# Mutations in a minibinder against ribonuclease P protein component 2

The target was ribonuclease P protein component 2 from Halovivax.

Target sequence: MKHLPKHLRPRWRYLSVGLETPPGESVARRSFQRECWYAAQNLLGDPGSAAADLTVVAFEFGGSDGGTSGSTEETGAKGEFGEALVRVRRGETDPARAALACIDSIDDVPVGVHVRGVSGTIRAARNSFLELA

Starting binder sequence: DERRALRIALQVLRAIIALLRRAGGDDDTVEELYREAIEAIRNRDEDGLDEVFETISELISESENYEFQQRKFEELREVLVSYLEKYWRSS

All structures and effects on binding described here were computed, and none was measured.

## 1. I8M/E78K

I8M/E78K was predicted to bind more weakly than the starting design, which remained the reference. Binder Ile8 had rested against target Leu43 and Leu44, and binder Glu78 had formed a salt bridge with target Arg97. The mutant could not be placed reliably, so charge repulsion and poorer hydrophobic fit were both possible causes.

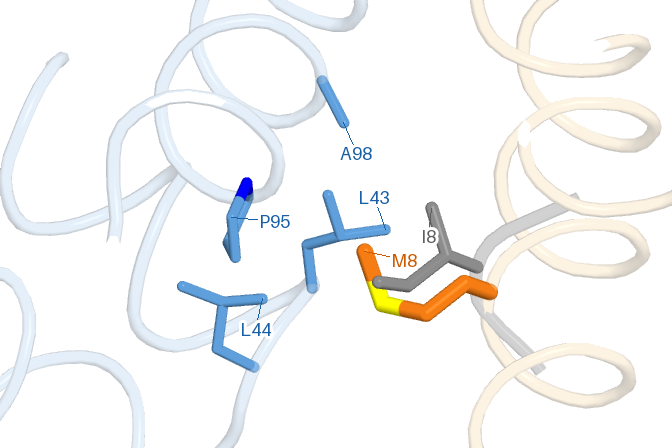
I8M near target Leu43 and Leu44, with the old side chain gray, the new one orange and target residues blue. Only one of the repeated predictions is pictured each time, with dashes for its possible hydrogen bonds; the text follows the consensus of the predictions, so the two can differ.

## 2. K72Y

K72Y lowered predicted affinity. Binder Lys72 had contacted target Asp104 and Gly112 and hydrogen-bonded to the backbone of target Val111. No dependable binding mode emerged with tyrosine, whose rigid ring may have fitted poorly so close to the target backbone.

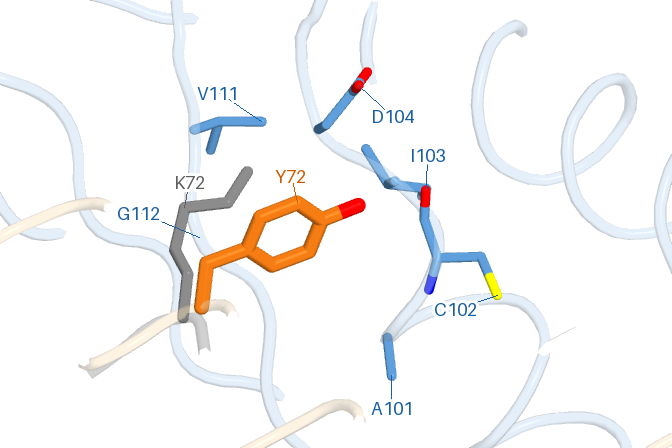
K72Y beside target Asp104, Val111 and Gly112.

## 3. A18R/S82F

A18R/S82F was predicted to bind far more tightly and became the reference. Neither original residue had made lasting contact with the target. In binder helix 1, Arg18 now formed a salt bridge with target Asp104 and a hydrogen bond to the backbone of target Cys102. In helix 4, Phe82 lay against target Asp94, which lost its salt bridge to binder Lys86. Both longer side chains apparently reached surface that the short ones could not, although their contributions were not separated.

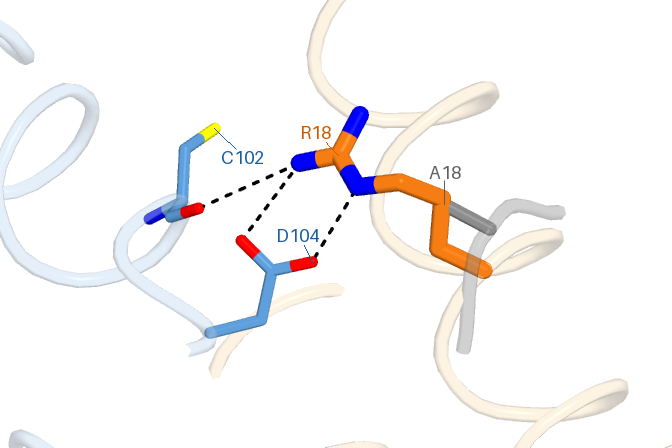
A18R with target Cys102 and Asp104.

## 4. K72Q

K72Q was predicted to stabilize the complex and was carried forward. In the reference, binder Lys72 had hydrogen-bonded to the backbone of target Ala101 and Ile103. Gln72 bonded to the backbone of target Ala101 and Val113 and nestled against Gly112 and Val113. An amide can both donate and accept hydrogen bonds, which may have suited these backbone groups. Binder Tyr66 and Phe68 also gained contact with target Pro22.

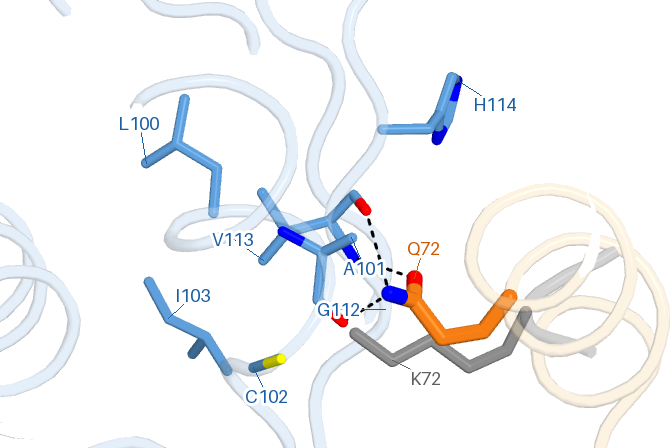
K72Q among target Ala101, Ile103, Gly112 and Val113.

## 5. F82W/Y83F

F82W/Y83F scored below the reference. Binder Trp82 still met target Asp94. Binder Phe83 touched target Asp94 and Pro95 but lacked the hydrogen bond from Tyr83 to the Asp94 backbone. Farther away, binder Tyr66 and Phe68 disengaged from target Pro22. The penalty could not be assigned to either mutation.

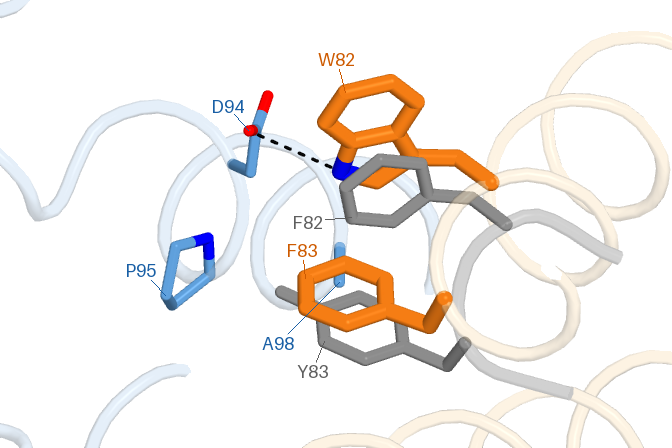
F82W and Y83F near target Asp94, Pro95 and Ala98.

## 6. Y66E/R71H

Y66E/R71H left predicted affinity essentially unchanged and was not retained. Binder Glu66 gave up the contacts of tyrosine with target Pro22 and Pro23. At target Glu20, binder His71 replaced the arginine salt bridge with a hydrogen bond and close packing. Neither original side chain appeared indispensable.

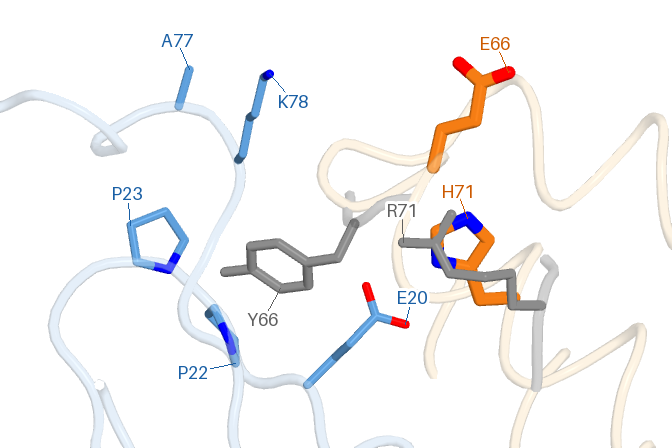
Y66E and R71H with target Glu20, Pro22 and Pro23.

## 7. R4Y/N65L

R4Y/N65L scored level with the reference, which was kept. Binder Arg4 had only grazed target Leu44, Glu92 and Pro95, and Tyr4 merely brushed Leu44. Binder loop position 65 had no persistent contact as either residue. Both sites seemed peripheral, despite some rearranged contacts elsewhere.

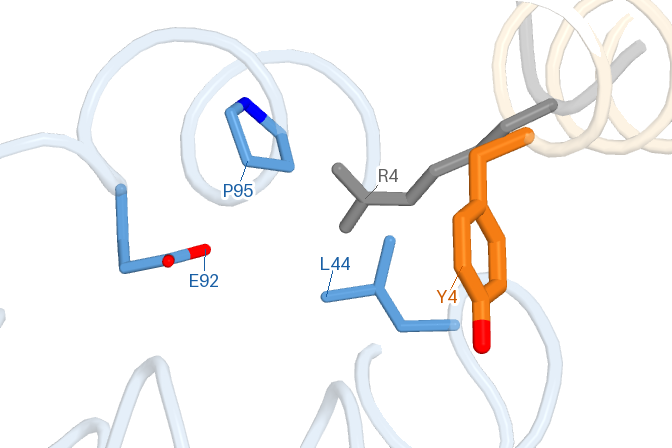
R4Y near target Leu44, Glu92 and Pro95.

## 8. Q11A/E75R

Q11A/E75R was predicted to destabilize the complex severely. Binder Ala11 retained little of the contact between glutamine and target Leu43. Binder Glu75 had paired with target Arg97, whereas Arg75 paired with target Glu20 while staying against His114. Binder Gln72 also lost its hydrogen bond to target Val113. The new salt bridge evidently did not offset the lost packing, the longer and oppositely charged side chain, or both.

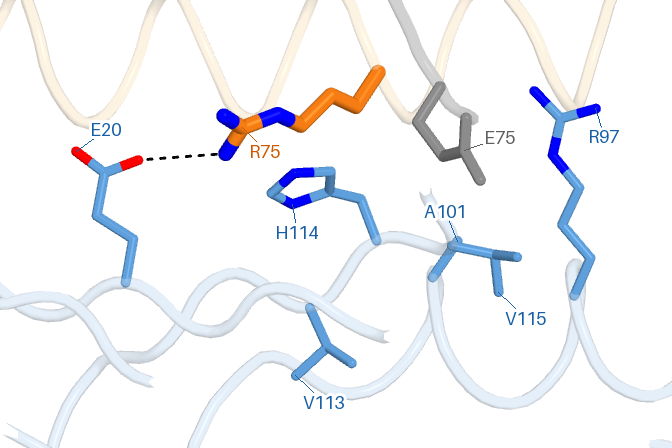
E75R with target Glu20, Arg97 and His114.

## 9. E75A

E75A was expected neither to help nor to hurt, and it was not adopted. Alanine removed the salt bridge from binder Glu75 to target Arg97 and the contact with target His114. Binder Glu78 and Val79 also parted from Arg97. These interactions therefore seemed to add little net stability, perhaps because pairing charges carries a cost in lost hydration.

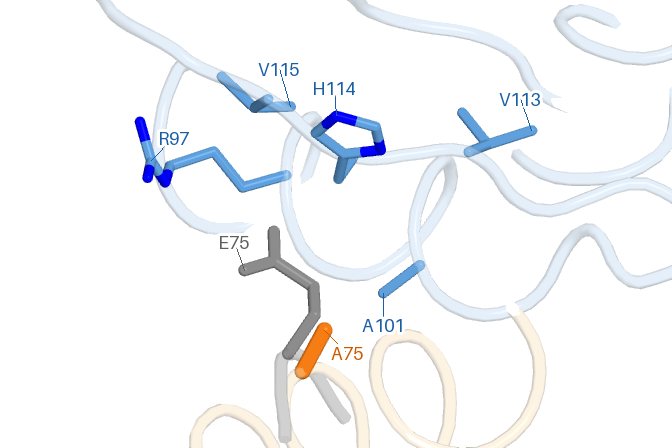
E75A beside target Arg97, His114 and Val115.

## 10. E67D/L76W

Predicted affinity was far lower for E67D/L76W, and no reliable complex was obtained. Binder Glu67 had scarcely reached target Ala77, whereas binder Leu76 had sat against target Ala101 and Cys102. Crowding of that target helix by tryptophan was the likelier cause, but neither mutation was tested alone.

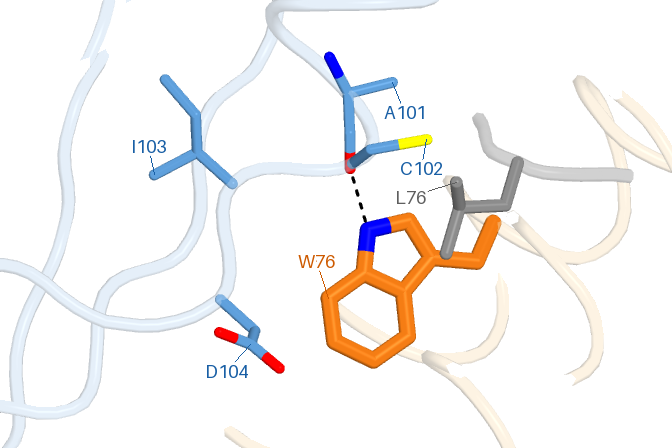
L76W near target Ala101 and Cys102.

## 11. F68W/E78A

F68W/E78A was predicted to bind about as well as the reference and was set aside. Binder Trp68 covered much the same patch as phenylalanine, including target Glu20, Pro22 and Pro110 through Gly112. Binder Ala78 could not form the salt bridge with target Arg97. Unless the effects cancelled, the patch tolerated a larger ring and the bridge was dispensable.

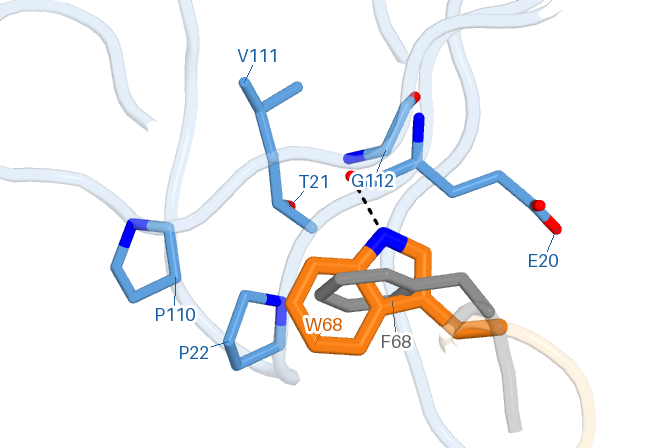
F68W with target Glu20, Pro22, Pro110 and Gly112.

## 12. F68Y/Y83W

F68Y/Y83W raised predicted affinity, and both mutations entered the reference. Binder Tyr68 stayed on target Glu20, Thr21, Pro22 and Gly112 but left Pro110 and Val111. Binder Trp83 lost the tyrosine hydrogen bond to the backbone of target Asp94 and spread over Asp94 and Pro95. Binder Arg22 exchanged its salt bridge with target Asp104 for contact with Pro110. The broad indole may have covered Pro95 better than phenylalanine had in design 5, although Tyr68 could equally have supplied the gain.

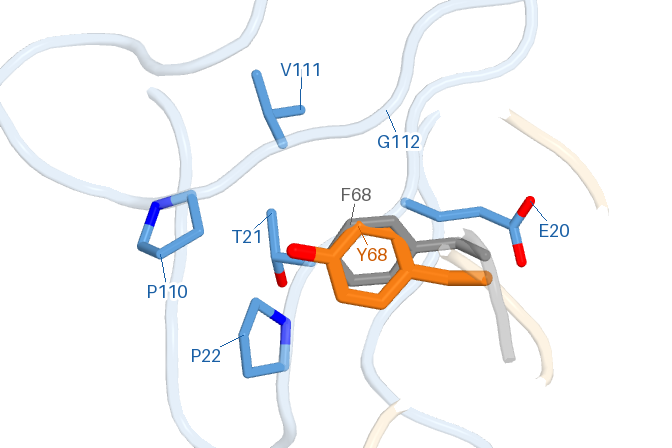
F68Y with target Glu20, Thr21, Pro22 and Gly112.

## 13. V12K

V12K was expected to hurt binding badly. Binder Val12 had made only glancing contact with target Ala98 and Cys102, yet the lysine variant had no trustworthy bound arrangement. A long, charged side chain probably could not be accommodated against this largely nonpolar surface.

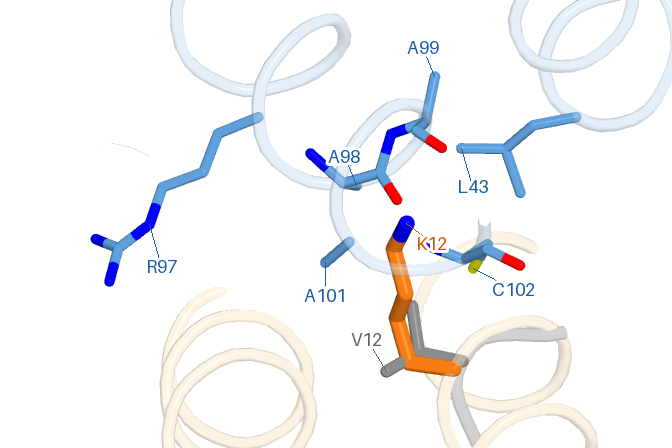
V12K, overlaid on the earlier design's pose, near target Leu43, Ala98 and Cys102.

## 14. A15W/V79N

A15W/V79N scored far below the reference. Binder Trp15 kept the contact of alanine with target Cys102 and extended to Asp104, while binder Arg18 lost its hydrogen bond to Cys102. Binder Val79 had leaned on target Arg97 and Ala98; Asn79 touched only Ala98 and hydrogen-bonded to its backbone. Added bulk at position 15 or burial of a polar amide at position 79 could each have been responsible.

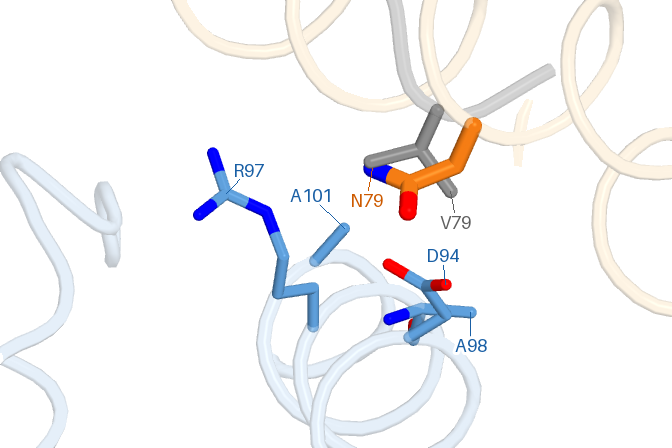
V79N beside target Arg97 and Ala98.

## 15. E75Y/F82W

E75Y/F82W was predicted to bind much more weakly. Binder Tyr75 lost the salt bridge with target Arg97, kept a hydrogen bond to the backbone of target Val115 and lay against Ala101, His114 and Val115. Binder Trp82 remained on target Asp94. Since E75A had removed the same bridge without penalty, larger rings at one or both sites were the more plausible cause.

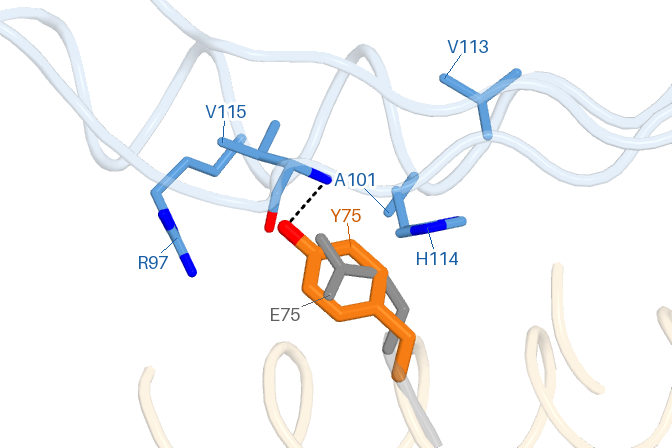
E75Y among target Arg97, Ala101, His114 and Val115.

## 16. E64Q/E67F

With E64Q/E67F, predicted affinity was about the same, and the reference stood. Binder Gln64 lost the faint contact of glutamate with target Gly76 and Ala77. Binder Phe67 settled against target Ala77, Lys78, Gly79 and Phe81, a region that Glu67 had only skimmed. The contacts did not explain why this extra packing, mostly on a loop, brought no benefit.

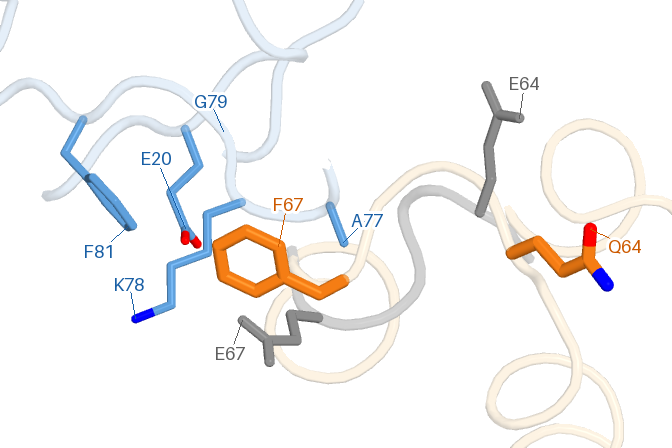
E64Q and E67F near target Ala77, Lys78, Gly79 and Phe81.

## 17. E75W

E75W sharply lowered predicted affinity. Binder Trp75 still touched target His114 but lost the salt bridge with target Arg97 and the hydrogen bond to the Val115 backbone. Binder Glu78 and Val79 also separated from Arg97. Alanine had caused similar losses at no apparent cost, which pointed to the size of tryptophan as the problem.

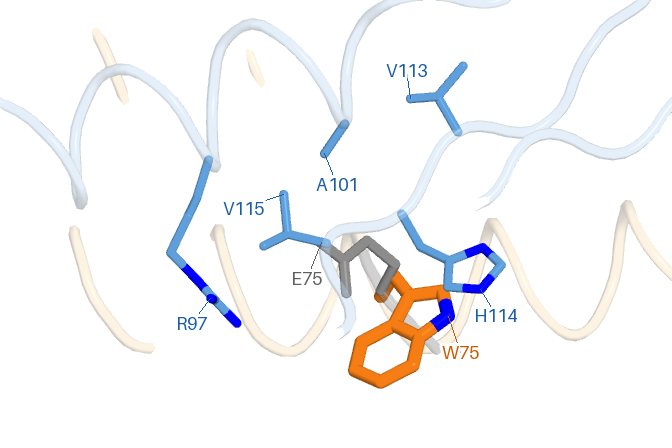
E75W with target Arg97, His114 and Val115.

## 18. E67N/E78I

E67N/E78I scored on a par with the reference and was not kept. Binder Asn67 made no sustained contact, and binder Ile78 only brushed target Arg97 where glutamate had formed a salt bridge. Binder Gln72 shifted its backbone hydrogen bonding from target Ala101 and Val113 to Ile103. The bridge from position 78 again appeared optional.

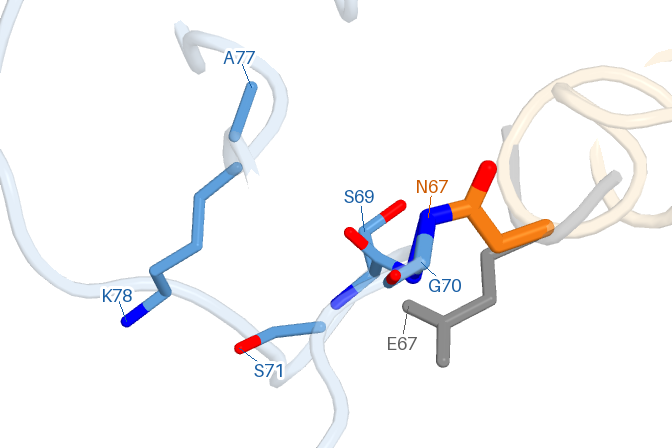
E67N near target Ala77 and Lys78.

## Final design and target preferences

Design 12 was the best overall. It carried A18R/F68Y/K72Q/S82F/Y83W, had a confidently modelled interface and was predicted to bind far more tightly than the starting design.

Final binder sequence: DERRALRIALQVLRAIIRLLRRAGGDDDTVEELYREAIEAIRNRDEDGLDEVFETISELISESENYEYQQRQFEELREVLVFWLEKYWRSS

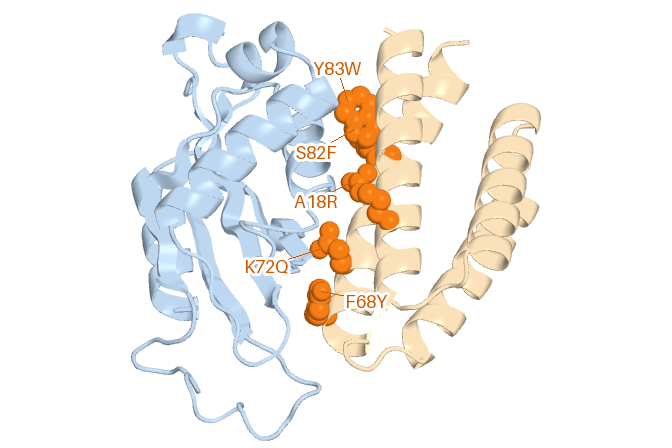
The final complex, with the target pale blue, the binder pale orange and side chains that differ from the start as orange spheres.

The predictions favored an interface carried by binder helices 1 and 4, with compact nonpolar side chains at its center: Ile8 on target Leu43 and Leu44, Ala15 and Leu76 around target Cys102, and Val79 on target Arg97 and Ala98. Around these, they favored glutamine at binder position 72 for backbone hydrogen bonding, the only gain traced to a single mutation. The other gains came in pairs: Arg18 toward target Asp104 together with Phe82 on target Asp94, and Tyr68 near target Pro22 together with Trp83 over target Asp94 and Pro95.

The predictions disfavored lysine at binder position 12, tyrosine at 72 and tryptophan at 75. Paired mutations also cast doubt on other large residues at 75, tryptophan at 15, 76 or 82, and asparagine at 79. Salt bridges to target Arg97 appeared expendable, and the substitutions tried at binder positions 4 and 64 to 67 offered no predicted advantage.